# Tuning a nanobody against a rhodanese-like protein

The binder covers a patch of helices and neighbouring loops on a rhodanese-like domain-containing protein from Bacillota.

Target sequence: MGIFSNLFNRTDINTAVEEYRNNPGAYLIDVRTGPEYEAGHIEGSINVPLHSIHFIVNHVRDIEAPLYVYCQSGARSGQATSMIKEMGFKNVKNIGGVNRYKGTLVR

Starting nanobody: QVQLVESGGGLVQVGGSLRLSCVVSGSVKDMLLMGWYRQAPGKRREMVADIIIRGTAFYAGSVKGRFTISRDNAKKTSYLQMNNVKPEDTGVYYCRLISGKEYWGQGTQVTVSS

Computed backbone of the complex, before any changes:
Amino acid sequence: MGIFSNLFNRTDINTAVEEYRNNPGAYLIDVRTGPEYEAGHIEGSINVPLHSIHFIVNHVRDIEAPLYVYCQSGARSGQATSMIKEMGFKNVKNIGGVNRYKGTLVR
Amino acid sequence: QVQLVESGGGLVQVGGSLRLSCVVSGSVKDMLLMGWYRQAPGKRREMVADIIIRGTAFYAGSVKGRFTISRDNAKKTSYLQMNNVKPEDTGVYYCRLISGKEYWGQGTQVTVSS
């Protein structure tokens, strides 16, 4: 049951970004490196690289705020999500990798 | 109402050690992150070390292996153990707290002399 629900779950980055855009209290977090972010990222996202993920508190002080977390391929965003939850943030979604995003990237 | 009071700063010789303390007074909810930042003359304030509520620590590359941050949640205190200090460690060290809001201490001077 979990495998099929995961395949069609809201973890699809394209659906998730639309959800983010329709939720005015939400944050979109790009946990890739600074150079990766500068080369192209989803519009509206904030770059908080995984190895400095605790700096998210400089951008988001409300632990109830919905956070949508992505990376390049999905691995780093999972680790980042786990660490952000450990910090006490309550509404954190791992939306996977930007490599599967069908929209336009900005610089 | 909430105050952060640093102590332990002063003069230390190159290669020596110094221990900084920061005590949080006043009523705070969830001390999400406690940290130490520093500012040298003519430079921007930079992160030295941060420690989150569950104890994971993060360090600036320039101090990793030499400095250790710790926290005592019952005493609402963070500590920065500075070992093998270098001239570039000279600066004003500020305690930082994230607890719903961001709070800063007044700073304590650390001066590394040869």

Every structure and binding effect here is predicted by computer, not measured at the bench. Residues are numbered sequentially along each chain, without an antibody scheme. Each mutant makes swaps in the baseline, the best nanobody so far, and is compared with it.

## Phe58→Trp/Gly100→Arg

The starting nanobody has no reliable pose, so Phe58 in CDR2 and Gly100 in CDR3 have no assignable partners. What does Phe58→Trp/Gly100→Arg do to binding?

It strengthens predicted binding and becomes the baseline. Trp58 lies against target His54 and Met83, hydrogen-bonding to the histidine, while Arg100 forms a salt bridge with target Asp62. Either could help anchor the pose.

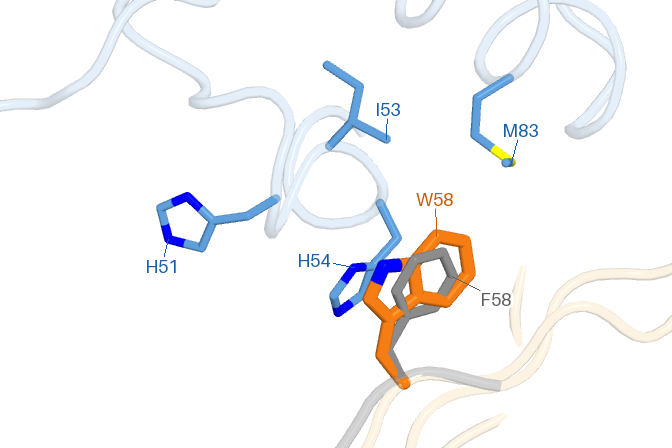
Phe58→Trp near target His51, Ile53, His54 and Met83, with the old side chain gray, the new one orange and target residues blue. Each close-up shows one of several predicted models, with close polar atoms joined by dashes; a bond that most other predictions lack is treated as absent in the text.

## Asp30→Asn/Ile53→Asn/Arg54→Gly

Binder Asp30 in CDR1 grazes target Ile63, and binder Ile53 and Arg54 in CDR2 graze target Glu86. Would adopting Asp30→Asn/Ile53→Asn/Arg54→Gly improve the design?

Yes, the predicted gain is large, and all three carry forward. Asn30 rests on target Ile63, Asn53 hydrogen-bonds to the target's Met87 backbone, and Gly54 still skims Glu86. Binder Leu32 moves from target Ile63 to Arg61 and Phe89, while Trp58 shifts its hydrogen bond to the target's His51 backbone. A trimmer CDR2 may seat better, though no swap is isolated.

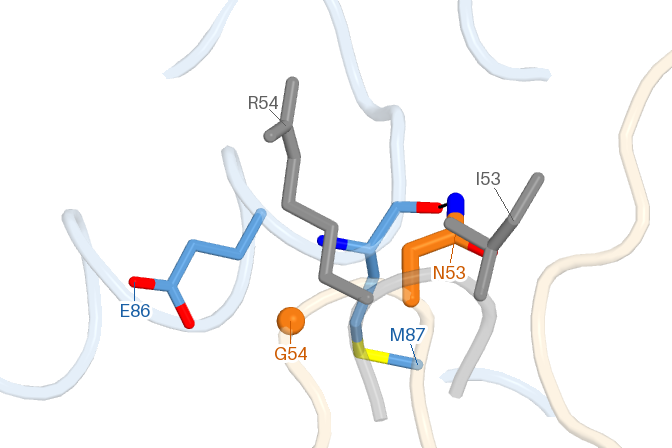
Ile53→Asn/Arg54→Gly beside target Glu86 and Met87.

## Lys29→Thr/Thr56→Ser

Binder Lys29 has no lasting partner, while Thr56 leans on target Met83. Would Lys29→Thr/Thr56→Ser bind better or worse?

Neither: predicted binding is about the same, and the baseline stays. Thr29 also finds no partner, and Ser56, a methyl group smaller, only brushes Met83. That contact seems to matter little.

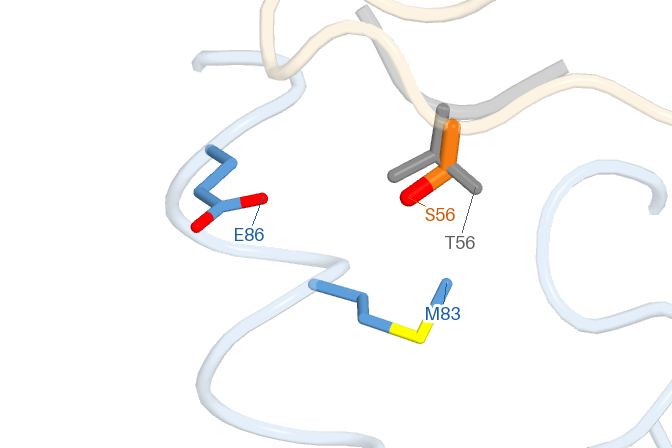
Thr56→Ser near target Met83 and Glu86.

## Ile98→Val/Lys101→Asp

In CDR3, Ile98 sits against target Val57 and Arg61, and Lys101 brushes Arg61. What does Ile98→Val/Lys101→Asp do?

Nothing notable; predicted binding holds steady, and neither swap is kept. Val98 preserves the same contacts with a smaller branched side chain. Asp101 only skims Arg61, perhaps too loosely for the opposite charges to help much.

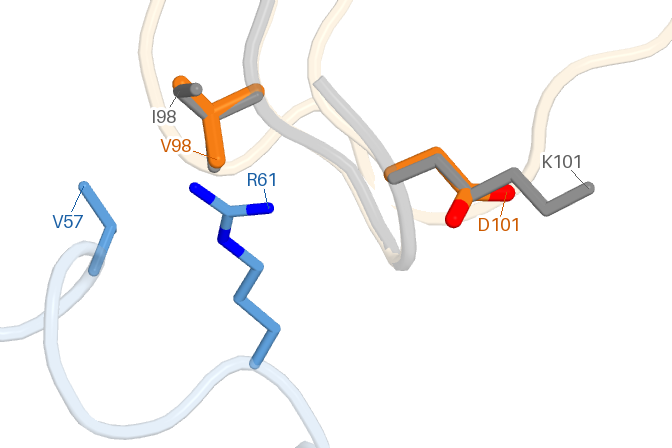
Ile98→Val/Lys101→Asp beside target Val57 and Arg61.

## Asn30→Ser/Lys101→Asp

Binder Asn30 rests on target Ile63, and Lys101 remains at the fringe of target Arg61. Would Asn30→Ser/Lys101→Asp be an improvement?

Yes, it binds better in the model and becomes the baseline. Ser30 and Asp101 make only glancing contact with those partners, but binder Leu32 now reaches target Met87. The smaller serine may let CDR1 settle, although it is never tested apart from Asp101.

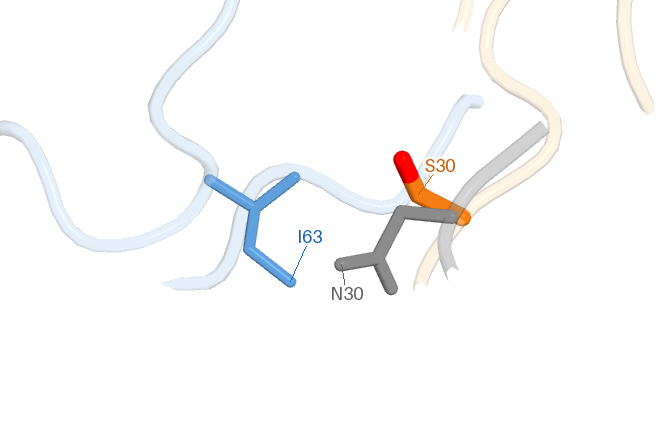
Asn30→Ser beside target Ile63.

## Leu33→Thr/Ile52→Lys

Binder Leu33 covers target His54 and Val57, while Ile52 covers target Met83 and Met87. Would Leu33→Thr/Ile52→Lys bind better or worse?

Far worse, by prediction, so the baseline stands. No dependable pose remains. Threonine offers less nonpolar surface, and lysine brings a charge to the greasy methionines; either could be responsible.

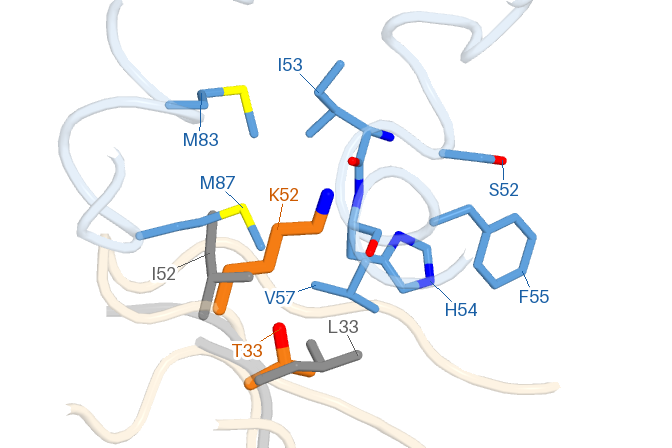
Leu33→Thr/Ile52→Lys overlaid on the baseline pose, near target His54, Val57, Met83 and Met87.

## Asp50→Gly/Gly54→Ser

Binder Asp50 lies against target His54, and binder Gly54 skims target Glu86. What does Asp50→Gly/Gly54→Ser do?

It sharply weakens predicted binding and is dropped. The model finds no settled pose. Removing Asp50's side chain may leave the histidine unsupported, or serine may disturb the CDR2 turn; this pair cannot tell us which.

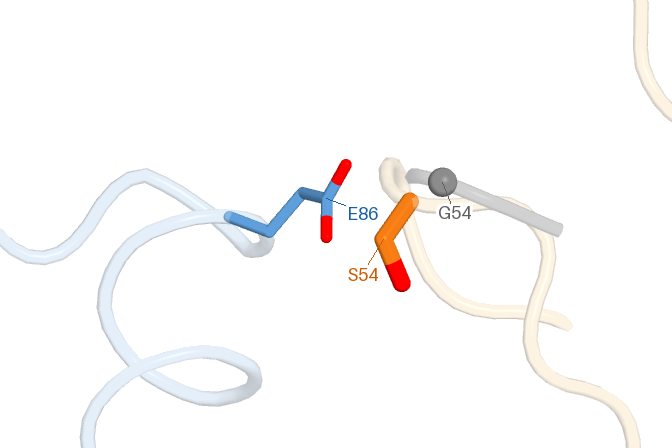
Gly54→Ser overlaid on the baseline pose, beside target Glu86.

## Ile52→Trp

Binder Ile52 nestles against target Met83 and Met87. Would Ile52→Trp improve on the baseline?

No, it is a large predicted setback and is discarded. The pose becomes uncertain. Tryptophan is hydrophobic too, but its rigid rings probably overfill a space that suits isoleucine.

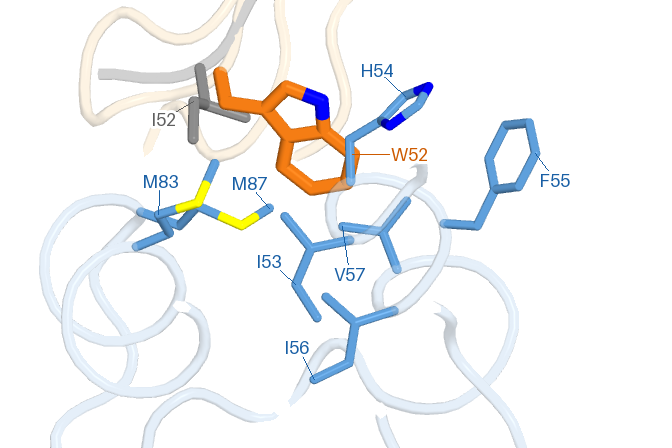
Ile52→Trp overlaid on the baseline pose, near target His54, Val57, Met83 and Met87.

## Gly54→Ile

With no side chain, binder Gly54 makes scant contact with target Glu86. Would Gly54→Ile bind better or worse?

Much worse in the model, so glycine stays. The new isoleucine presses on Glu86, but binder Leu32 slips from target Arg61 and Met87 toward Ile63, and Trp58 loses target Ile53. Added bulk, or lost backbone freedom, seems to unseat better contacts elsewhere.

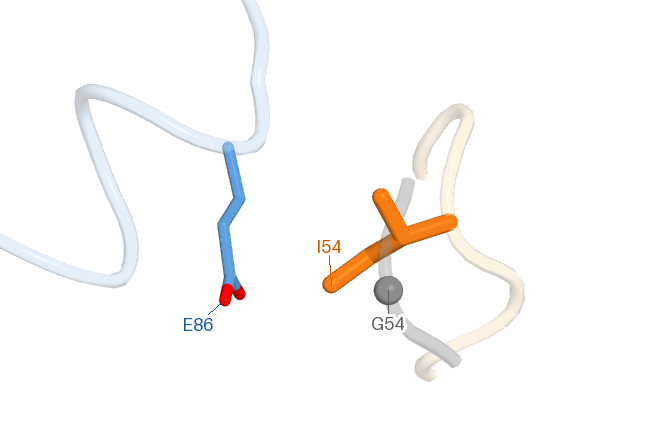
Gly54→Ile beside target Glu86.

## Trp58→Met

Binder Trp58 spans target Ile53, His54 and Met83 and hydrogen-bonds to the His51 backbone. What does Trp58→Met do?

It greatly weakens predicted binding and is not kept. Met58 holds only target His54, and binder Leu32 leaves target Met87. A new hydrogen bond from binder Thr56 to target Glu86 does not compensate. Methionine likely misses both the breadth of tryptophan's rings and their NH donor.

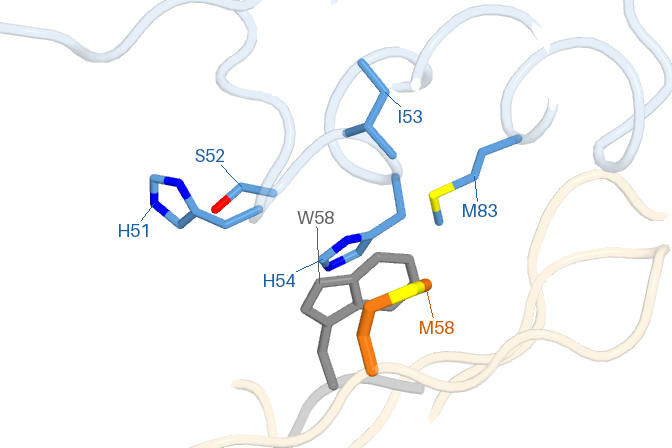
Trp58→Met near target His51, Ile53, His54 and Met83.

## Trp58→Asp

The baseline's Trp58 still covers target Ile53, His54 and Met83, bonded to the His51 backbone. Would Trp58→Asp be an improvement?

No, predicted binding falls steeply, and the baseline is unchanged. No trustworthy pose emerges. A short, charged aspartate presumably cannot cover this patch, and it has no side-chain hydrogen-bond donor.

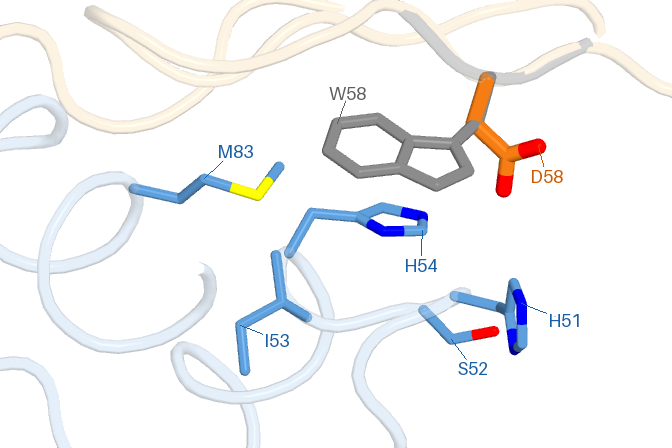
Trp58→Asp overlaid on the baseline pose, near target His51, Ile53, His54 and Met83.

## Gly54→Leu/Asp101→Leu

Binder Gly54 and Asp101 lightly touch target Glu86 and Arg61, respectively. Would Gly54→Leu/Asp101→Leu bind better or worse?

The prediction is far worse, and both are dropped. Leu54 leans on Glu86, while Leu101 still only grazes Arg61. Binder Leu32 loses target Met87, Thr56 loses target Met83, and Asn53 loses a hydrogen bond, which in the baseline goes to the Glu86 backbone. The resemblance to Gly54→Ile suggests position 54, though Leu101 may contribute.

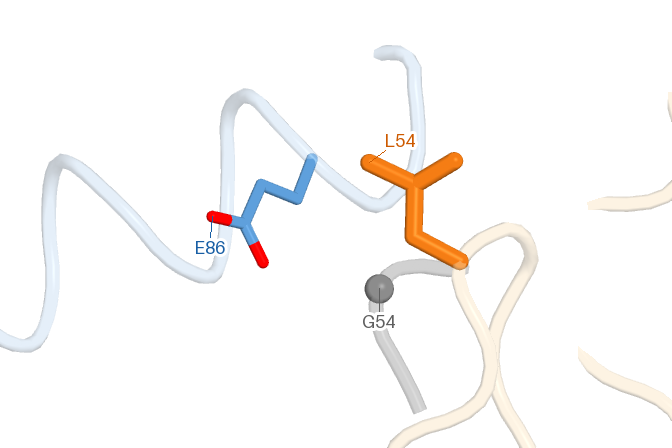
Gly54→Leu beside target Glu86.

## Trp58→Phe/Ile98→Val/Arg100→Asn

Binder Trp58 holds the target patch around His54, and Ile98 meets target Val57 and Arg61. Arg100 by now only brushes target Arg61 and Asp62. What does Trp58→Phe/Ile98→Val/Arg100→Asn do?

It weakens predicted binding greatly, leaving the baseline in place. Phe58 keeps target His54 and Met83 but loses Ile53 and the His51 hydrogen bond. Val98 keeps its partners, and Asn100 grazes only Arg61. Losing tryptophan is a plausible cause, but losing arginine cannot be excluded.

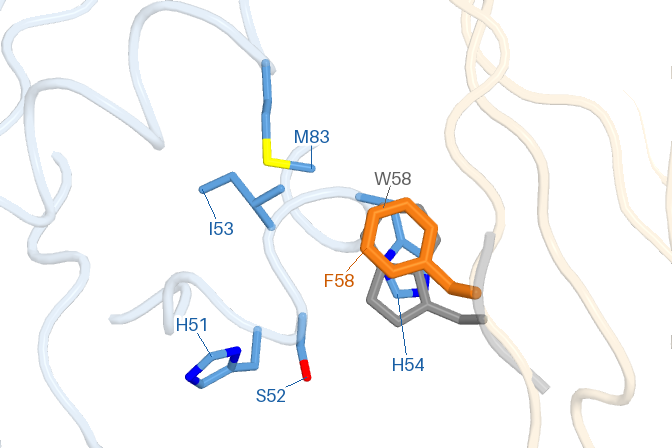
Trp58→Phe near target His51, Ile53, His54 and Met83.

## Asn53→Gly

Binder Asn53 hydrogen-bonds to the backbone of target Glu86. Would Asn53→Gly improve the design?

Yes, predicted binding improves, and this becomes the baseline. Gly53 gives up the bond and merely skims Glu86, so the contacts do not explain the gain. Back-to-back glycines may let the CDR2 turn adopt a more comfortable shape.

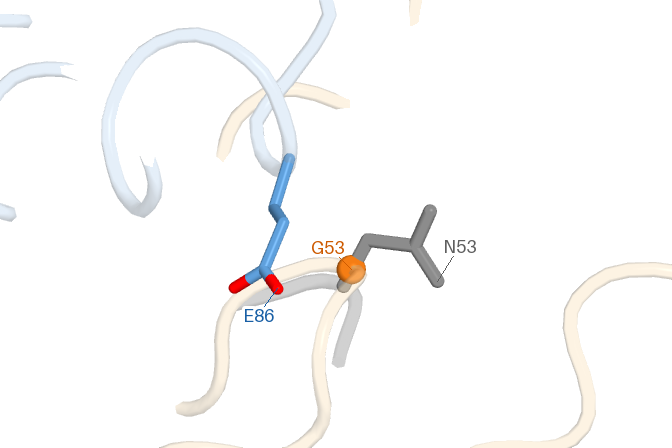
Asn53→Gly beside target Glu86.

## Leu32→Gly/Ile98→Trp

Binder Leu32 nestles among target Val57, Arg61, Met87 and Phe89, with Ile98 alongside on Val57 and Arg61. Would Leu32→Gly/Ile98→Trp bind better or worse?

Far worse in the model, so neither is kept. The pose shifts: Gly32 just brushes target Glu86 and Met87, while Trp98 lies on target Val57, Ile63 and Phe89. Tryptophan takes over some of leucine's partners but apparently cannot reproduce the original fit.

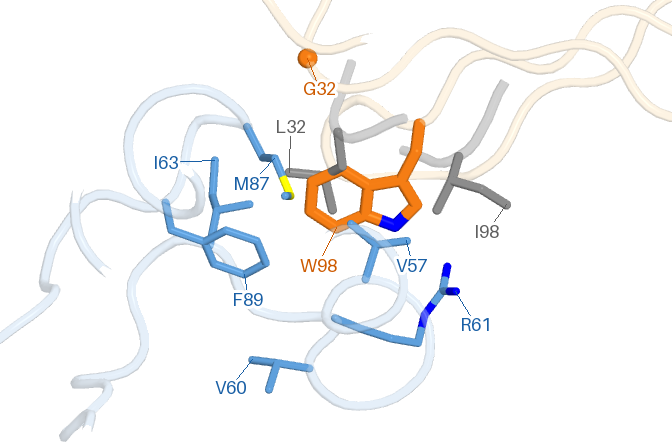
Leu32→Gly/Ile98→Trp near target Val57, Arg61, Ile63, Met87 and Phe89.

## Trp58→Ser

Binder Trp58 retains its hold on target Ile53, His54, Met83 and the His51 backbone. What does Trp58→Ser do?

It severely weakens predicted binding and is set aside. Ser58 scarcely reaches target His54, binder Asp50 loses that histidine, and Leu33 loses target Val57. Serine can donate a hydrogen bond but seems too short to replace the rings or steady their neighbours.

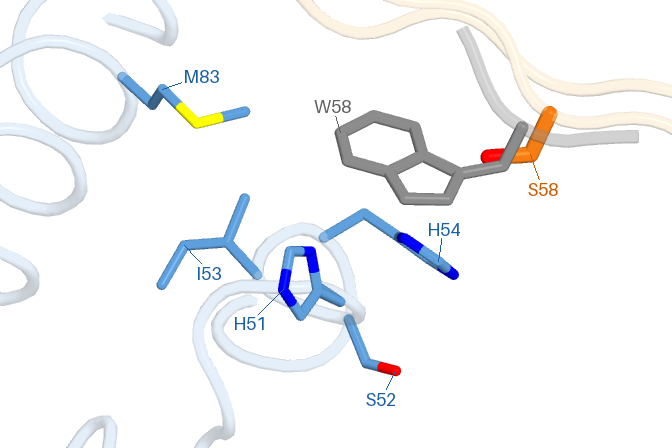
Trp58→Ser near target His51, Ile53, His54 and Met83.

## The resulting nanobody

The best design is the Asn53→Gly mutant, which has a confidently modelled interface and is predicted to bind far better than the start. Altogether it carries Asp30→Ser/Ile53→Gly/Arg54→Gly/Phe58→Trp/Gly100→Arg/Lys101→Asp.

Its sequence: QVQLVESGGGLVQVGGSLRLSCVVSGSVKSMLLMGWYRQAPGKRREMVADIIGGGTAWYAGSVKGRFTISRDNAKKTSYLQMNNVKPEDTGVYYCRLISRDEYWGQGTQVTVSS

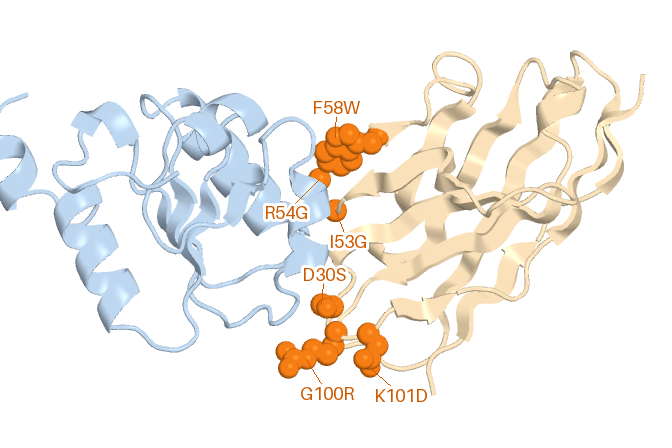
The whole final complex, with the target pale blue, the binder pale orange and side chains that differ from the start as orange spheres.

## What this target wants

The predictions favor a closely fitted, largely hydrophobic interface. Binder position 58 wants tryptophan, which covers target Ile53, His54 and Met83 while bonding to the His51 backbone. Position 52 suits isoleucine against target Met83 and Met87.

Binder Leu32, Leu33 and Ile98 supply medium-sized aliphatic side chains around target Val57, with Leu32 reaching Met87 and Phe89, and Asp50 supports target His54. These were changed only in combinations, so their individual importance is less certain. Valine at 98 and serine at 56 appear tolerated. Binder Arg96 sits near the like-charged target Arg61, a possible liability left untested.

Beside target Glu86, the predictions favor glycine at binder positions 53 and 54. They argue against bulk at 54, tryptophan or probably a charge at 52, and anything smaller than tryptophan at 58.